# Editing a minibinder against the Hpt domain-containing protein of Shewanella indica

Target, the Hpt domain-containing protein: MREQLLHELLNANEADLISLKSALKDGDEDKTKSIAHKIKGAAKIISATSIVKHCEQLEQAETLEEASVYLVTLSNSLEHLAGDIRSYLSSKKKEQMDFAI

Starting binder: MLSEKEIAKITLNFLQKEFEDEDFSEENLREALPELAGKLLAMGEPPESVKQTIKEVFDFLIDLSKYLKGQ

The predicted pose of the binder on its target:
């Protein structure tokens, strides 16, 4: 269960980041803010407070140039989170018994 | 009956919407999970499977939150 839930979370964040980059490139401010709001919801369930803050900054951005700066920051934070999630999964696998080895 | 992948997708979508405009906390998670349980029951999941799923989701999210805060 936990592994599958985290895989779905990682997949959703990756897809949303791709969509966010596309929306910003298209100059679609409403879609950009909508996607940022969605990513914020996912970050809340795992207490990723820095990602929540970056999403809020992106939602409050007044220009596309400002939003582009916050997108870079958000992208870096999501990459770091993905590493932490993978480390979490690795740590939990080590706690399980494995008779196949 | 639903696969583990299908249950995970339903669970993530539910939680994401639940906490979109609400702060995440252990208390708010406890208050939200009965609705998730009802959704799974309505989709044909056996009651014992639903109880186990809700317990696993609760324990997991609390454990993950603590792990990520320590990073």
């Amino acid at each position: 269960m936990r592994e599958q839930l985290l895989h779905e979370l990682l997949n959703a964040n990756e897809a949303d980041l791709i969509s966010l980059k596309s929306a910003l490139k298209d100059g679609d401010e409403d879609k950009t803010k909508s996607i940022a709001h969605k990513i914020k919801g996912a970050a809340k369930i795992i207490s990723a407070t820095s990602i929540v803050k970056h999403c809020e900054q992106l939602e409050q951005a007044e220009t596309l140039e400002e939003a582009s700066v916050y997108l870079v920051t958000l992208s870096n934070s999501l990459e770091h989170l993905a590493g932490d999630i993978r480390s979490y999964l690795s740590s939990k696998k080590k706690e399980q018994m494995d008779f196949a080895i | 009956m639903l696969s583990e992948k299908e249950i995970a997708k339903i669970t993530l979508n539910f939680l994401q919407k639940e906490f979109e405009d609400e702060d995440f906390s252990e208390e708010n998670l406890r208050e939200a999970l009965p609705e998730l349980a009802g959704k799974l029951l309505a989709m044909g999941e056996p009651p014992e499977s639903v109880k186990q799923t809700i317990k696993e989701v609760f324990d997991f999210l609390i454990d993950l939150s603590k792990y990520l805060k320590g990073q």

Every structure here is modelled, and every verdict on binding is a prediction drawn from the modelled interface rather than a measurement.

## Step 1: K9R

Problem: If you try K9R in the binder, what predicted outcome would you anticipate?

Solution: Essentially no change, so the starting design remains the baseline. In the binder's first helix, Lys9 rests against target Glu8, and Arg9 forms a salt bridge with it. Both side chains are long and positive, which may be why the new pairing adds little.

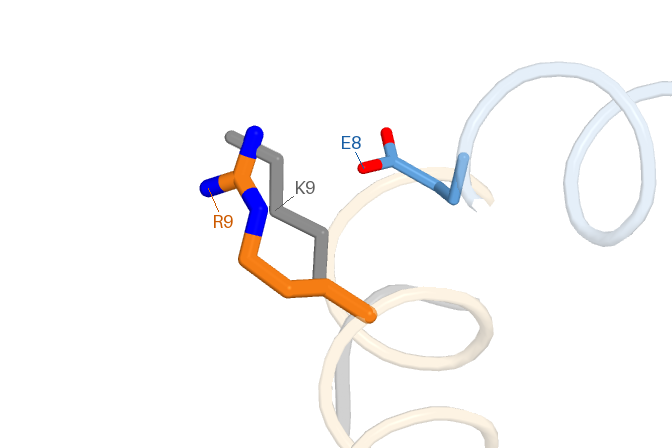
K9R beside target Glu8, with the old side chain gray, the new one orange and target residues blue. In every panel, a dashed line is a polar contact in that particular model; the text follows the consensus of the predictions, so the two can differ.

## Step 2: F24R

Problem: The F24R variant and the baseline are predicted to bind about equally. True or false?

Solution: False; the variant is predicted to bind better and becomes the baseline. Phe24, in a binder loop, lies against target Lys44 and Ile45. Arg24 keeps both contacts and adds hydrogen bonds to the target's Ile45 backbone and Ser47, while binder Ser65 loses its bond to Ser47. Arginine probably suits this spot because its stem packs while its tip donates hydrogen bonds.

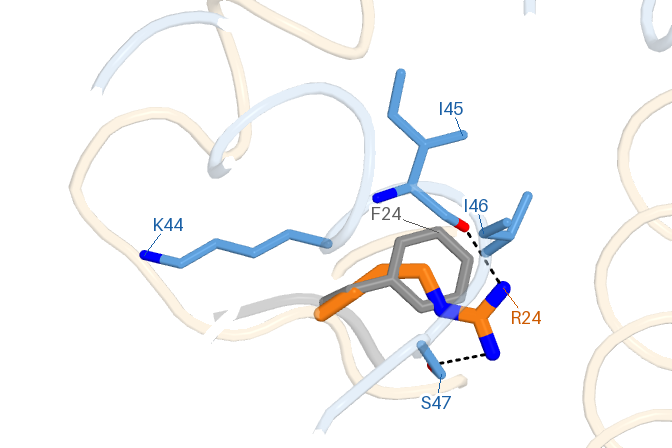
F24R with target Lys44, Ile45, Ile46 and Ser47.

## Step 3: E56D

Problem: Which better describes the E56D variant in the model, a stronger binder than the baseline or a weaker one?

Solution: Neither; predicted binding is equivalent, and the baseline stands. Glu56, in the binder's third helix, only grazes target Met1, and the shorter Asp56 makes no lasting contact. There seems to be little to lose.

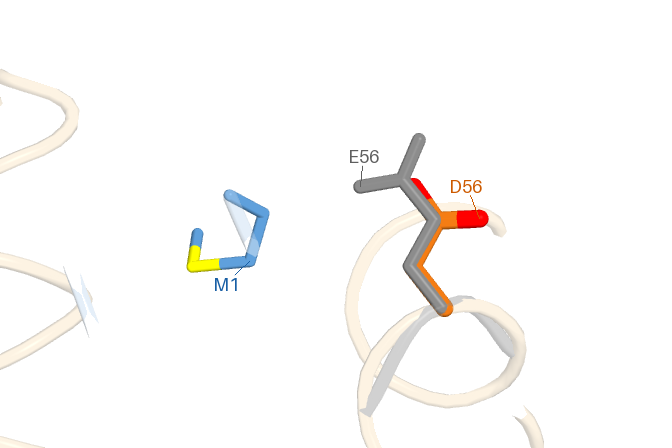
E56D near target Met1.

## Step 4: L15I and S65K

Problem: Sorry to bother you, but are L15I and S65K together favourable for predicted binding?

Solution: No, they are strongly unfavourable and are dropped. In the baseline, first-helix Leu15 packs against target Ile45, and third-helix Ser65 hydrogen-bonds to the target's Ile46 backbone. The variant cannot be placed on the target reliably, so its contacts are unknown. Isoleucine's branching or lysine's length might disturb the fit, but neither edit can be singled out.

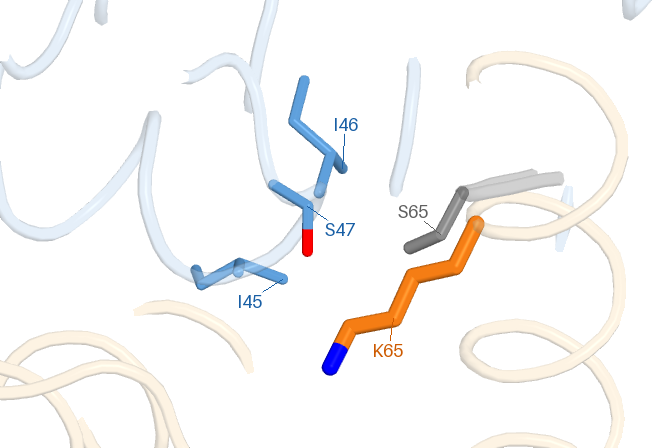
S65K with target Ile45, Ile46 and Ser47.

## Step 5: L64M

Problem: Should I prioritize L64M when choosing which binders to make?

Solution: Yes; predicted binding rises sharply, and this becomes the baseline. Leu64, in the binder's third helix, touches target Ile46 and Tyr88. Met64 keeps both and also reaches target Leu6 and Ile85. Its longer, flexible side chain appears to fill this hydrophobic patch more completely. Nearby, binder Tyr67 gains a hydrogen bond to the target's Tyr88 backbone.

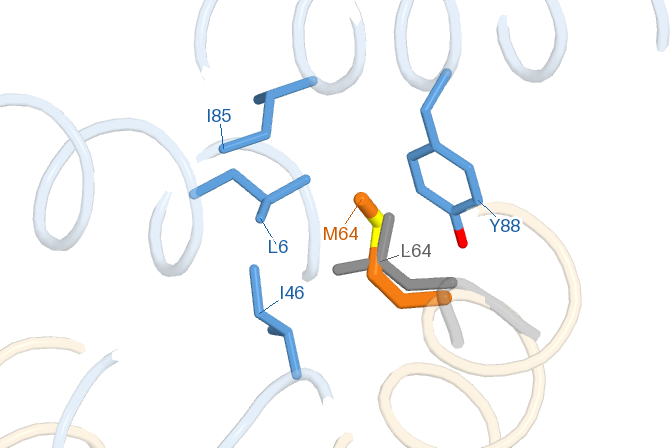
L64M among target Leu6, Ile46, Ile85 and Tyr88.

## Step 6: E56L and D63I

Problem: What would you expect from putting E56L and D63I into the binder's third helix together?

Solution: A large predicted decline, so neither is kept. Binder residue 56 hardly meets target Met1 before or after. Binder Asp63, however, forms salt bridges with target Arg2 and Lys92 and a hydrogen bond with Tyr88, whereas Ile63 merely brushes Arg2. Losing an acid between two positive residues is the likelier cause, although the edits are not tested separately.

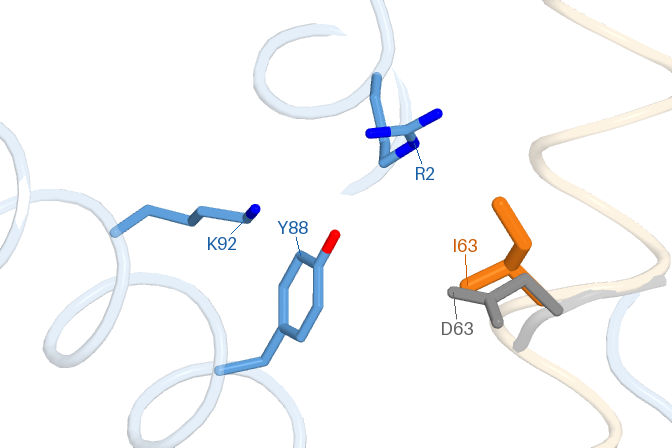
D63I with target Arg2, Tyr88 and Lys92.

## Step 7: L61F

Problem: L61F leaves predicted binding about where the baseline has it. True or false?

Solution: False; the variant is predicted to bind worse and is set aside. Leu61, in the binder's third helix, sits against target Ile45, while Phe61 has no consistent target contact. Binder Phe60 and Asp63 also lose interactions with target Tyr88. The rigid ring may fit poorly where leucine fits well, shifting its neighbours.

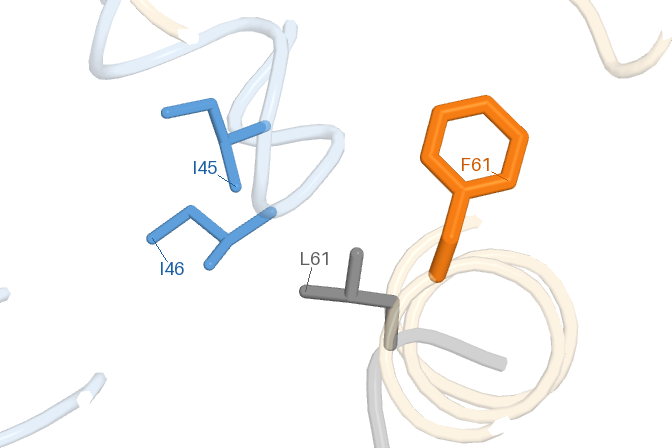
L61F near target Ile45 and Ile46.

## Step 8: L68Q

Problem: Is the L68Q variant predicted to be a stronger binder than the baseline, or a weaker one?

Solution: A weaker one, so Leu68 stays. Near the end of the binder's third helix, it nestles among target Ile46, Ala48, Leu81 and Asp84. Gln68 gives up all of these and touches only target Ser47. A polar amide is probably a poor match for this largely nonpolar surface.

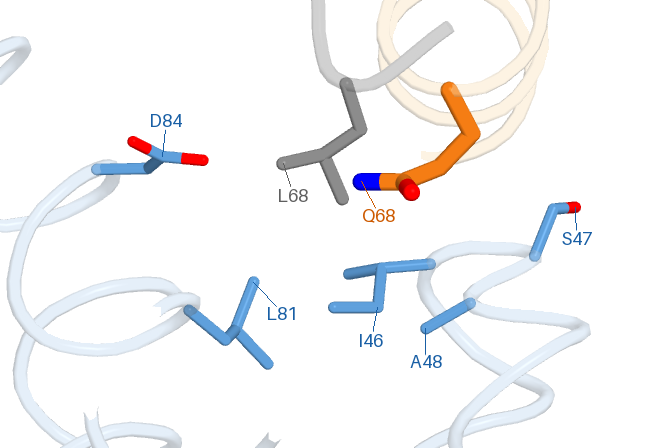
L68Q with target Ile46, Ser47, Ala48, Leu81 and Asp84.

## Step 9: K9R

Problem: Could you say whether K9R is a favourable edit for the present baseline, which carries F24R and L64M?

Solution: No, it is predicted to be very unfavourable, and Lys9 stays. Binder Arg9 leans on target Glu8 as lysine does, this time without a salt bridge. Contacts shift along the first helix: binder Ile7 loses target Met1, for example, while binder Phe19 gains target Gly41. These shifts do not clearly explain so large a drop. An edit that is neutral in one background need not be neutral in another.

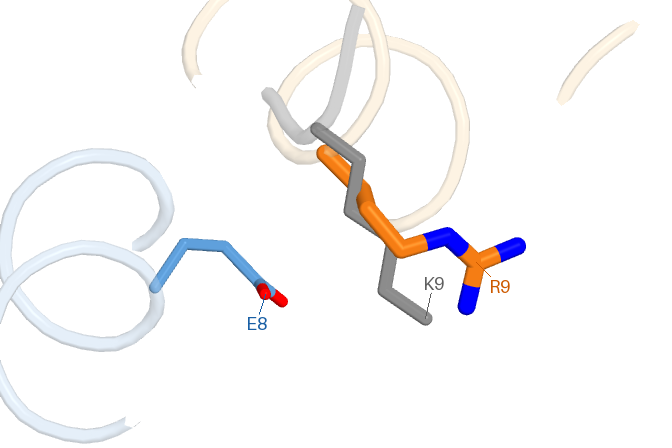
K9R beside target Glu8.

## Step 10: R24S

Problem: Does R24S deserve priority among the binders to make?

Solution: No; predicted binding falls steeply, and the edit is dropped. In the binder's loop, Ser24 still hydrogen-bonds to target Ser47 and bonds to the target's backbone at Lys44 instead of Ile45, but it lacks arginine's packing against Lys44. Binder Asp63 also loses its salt bridge to target Lys92. Hydrogen bonds alone seem insufficient here; arginine's reach or charge may matter too.

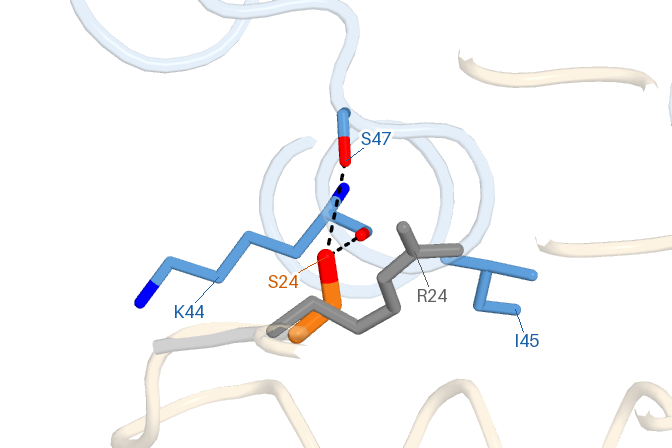
R24S with target Lys44, Ile45 and Ser47.

## Step 11: R24Y

Problem: If you try R24Y in the same binder loop, what outcome would you anticipate?

Solution: A large decline in predicted binding, so Arg24 remains. Tyr24 only skims target Lys44, Ile45 and Ser47, and arginine's hydrogen bonds disappear. Since phenylalanine, serine and tyrosine all fare worse than arginine, the position appears to favour a combination of length, flexibility and a positive, hydrogen-bonding tip.

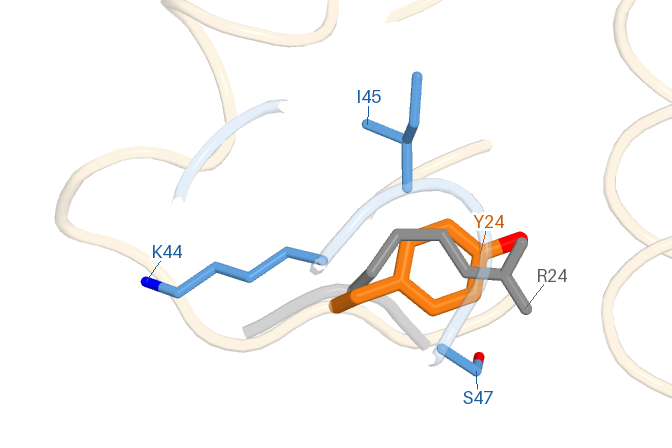
R24Y with target Lys44, Ile45 and Ser47.

## Step 12: E20D

Problem: The E20D variant and the baseline bind about equally in the model. True or false?

Solution: False; predicted binding is worse, and the baseline holds. Glu20, at the end of the binder's first helix, packs against target His37 and bonds through its backbone to target Lys44. Asp20 retains both and adds a hydrogen bond to His37, but binder Asp21 loses its own bond to that histidine. The shorter acid may simply displace its neighbour, though that trade does not fully explain the decline.

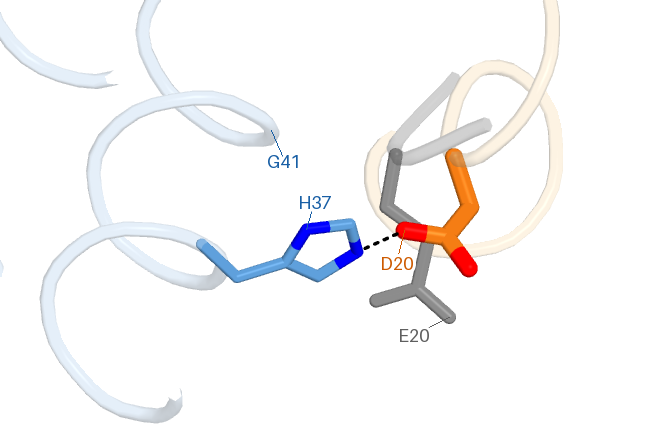
E20D near target His37 and Gly41.

## Step 13: F60V

Problem: Which better describes the F60V variant, stronger or weaker than the baseline?

Solution: Stronger, by prediction, and it becomes the baseline. Phe60, in the binder's third helix, contacts target Arg2, Leu5, Leu6 and Tyr88. Val60 keeps only Arg2 and Leu6, while binder Val57 now meets target Leu5. The smaller side chain may let the helix settle more comfortably. Some polar contacts are lost too, including binder Asp63's salt bridge to target Arg2, so the contacts alone do not account for the gain.

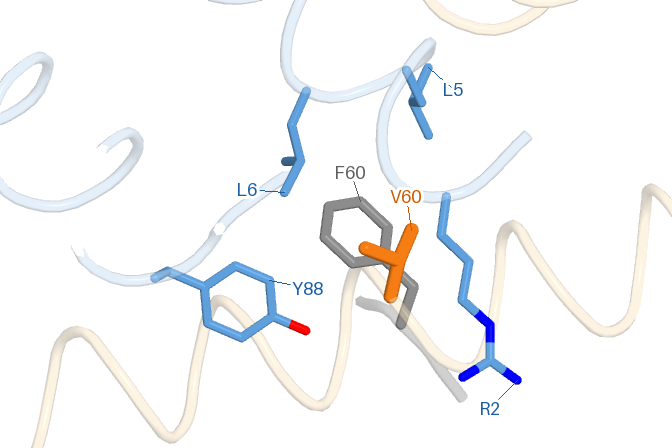
F60V with target Arg2, Leu5, Leu6 and Tyr88.

## Step 14: E56D

Problem: May I ask whether E56D is favourable now that the baseline carries Val60?

Solution: It is predicted to be neutral and is not carried forward. Binder Glu56 now rests on target Met1. Asp56 does too, and adds packing and a salt bridge with target Arg2. Charge pairs at a flexible chain end often contribute little, which may apply here.

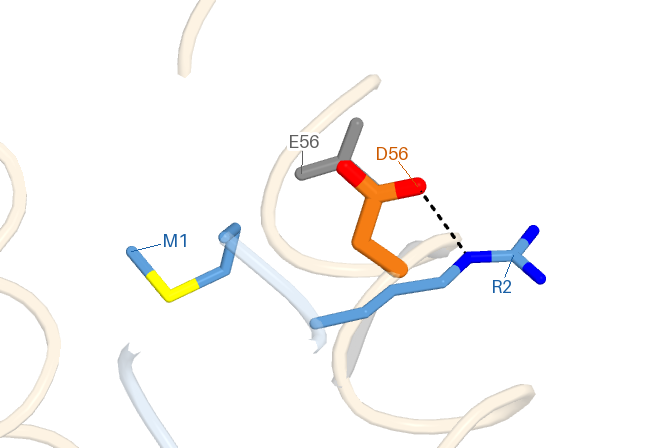
E56D with target Met1 and Arg2.

## Step 15: L12F and E22K

Problem: Should I prioritize a binder carrying both L12F and E22K?

Solution: Yes; predicted binding rises, and both edits join the baseline. In the binder's first helix, Leu12 touches target Glu8 and Leu9, and the larger Phe12 extends to Ala12, Ala42 and Ile45 on the target as well. In the binder's loop, Glu22 scarcely reaches target Lys44, whereas Lys22 makes a backbone hydrogen bond to it. Broader nonpolar packing and a better-seated loop could each help, but their shares cannot be separated.

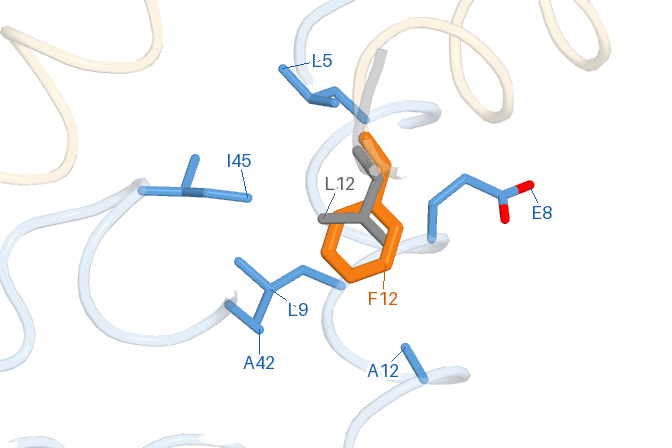
L12F with target Leu5, Glu8, Leu9, Ala12, Ala42 and Ile45.

## Step 16: F19D and S65L

Problem: What would you anticipate from combining F19D and S65L in the binder?

Solution: A large predicted decline, so both are discarded. First-helix Phe19 packs against target Lys44 and bonds to it through the backbone; Asp19 makes only glancing contact despite its complementary charge. Third-helix Leu65 lies against target Ile46 and Ser47 but loses serine's hydrogen bond to the Ile46 backbone. The binder's loop also loses bonds to target His37 and Lys44. Either edit, or both, could be responsible.

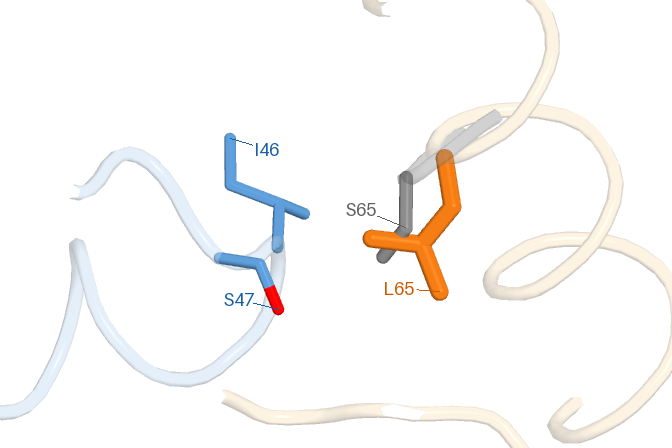
S65L with target Ile46 and Ser47.

## Step 17: E4K

Problem: The E4K variant and the baseline are predicted to bind about equally. True or false?

Solution: True, and the baseline is retained. Glu4, at the start of the binder's first helix, touches target Met1 and Gln4 and hydrogen-bonds to the Met1 backbone. Lys4 keeps only the Gln4 contact. Tolerance of a charge reversal suggests that this edge of the interface contributes little.

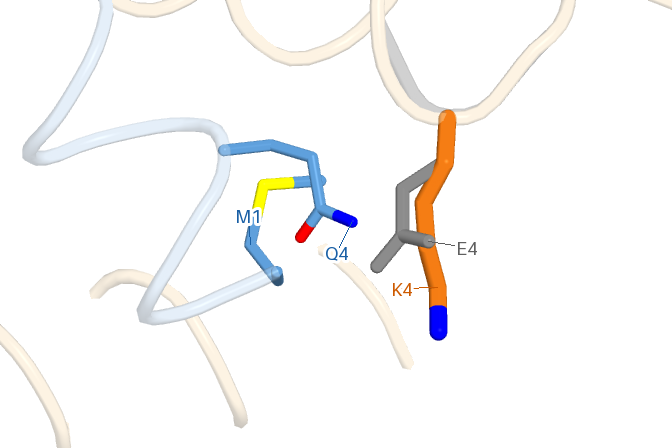
E4K with target Met1 and Gln4.

## What this target wants from a binder

The best design carries L12F, E22K, F24R, F60V and L64M, and is predicted to bind far better than the starting one.

Final binder: MLSEKEIAKITFNFLQKEFEDKDRSEENLREALPELAGKLLAMGEPPESVKQTIKEVFDVLIDMSKYLKGQ

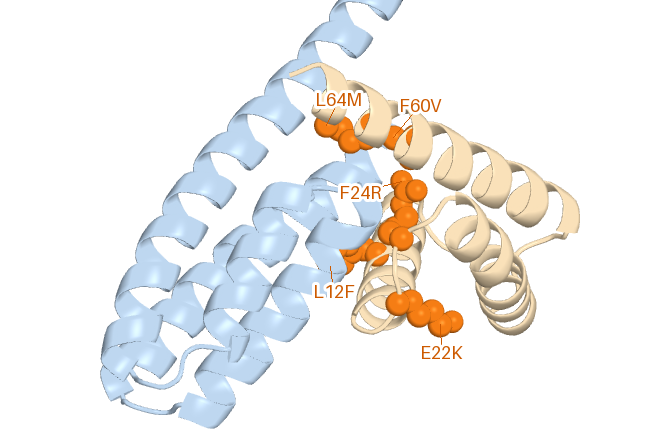
The final complex, with the target pale blue, the binder pale orange and side chains that differ from the start as orange spheres.

The predictions favour nonpolar side chains of the right shape in the binder's third helix: methionine at 64 for the patch formed by target Leu6, Ile46, Ile85 and Tyr88, leucine at 61 and 68, and compact valine at 60. In the binder's loop, they favour arginine at 24, which packs against the target's Lys44–Ile45 stretch and hydrogen-bonds to its backbone.

Evidence from paired edits is less certain. It supports binder Phe12 together with Lys22, and suggests keeping the acid at 63 for target Tyr88 and Lys92, nonpolar Leu15 and Phe19, and a small hydrogen-bonding serine at 65.

The predictions argue against a ring at binder position 61, glutamine at 68, serine or an aromatic residue at 24, aspartate at 20 and, in a design carrying Met64, arginine at 9. Lysine at 4 and aspartate at 56 make little predicted difference, and an extra salt bridge is no guarantee of a computed gain.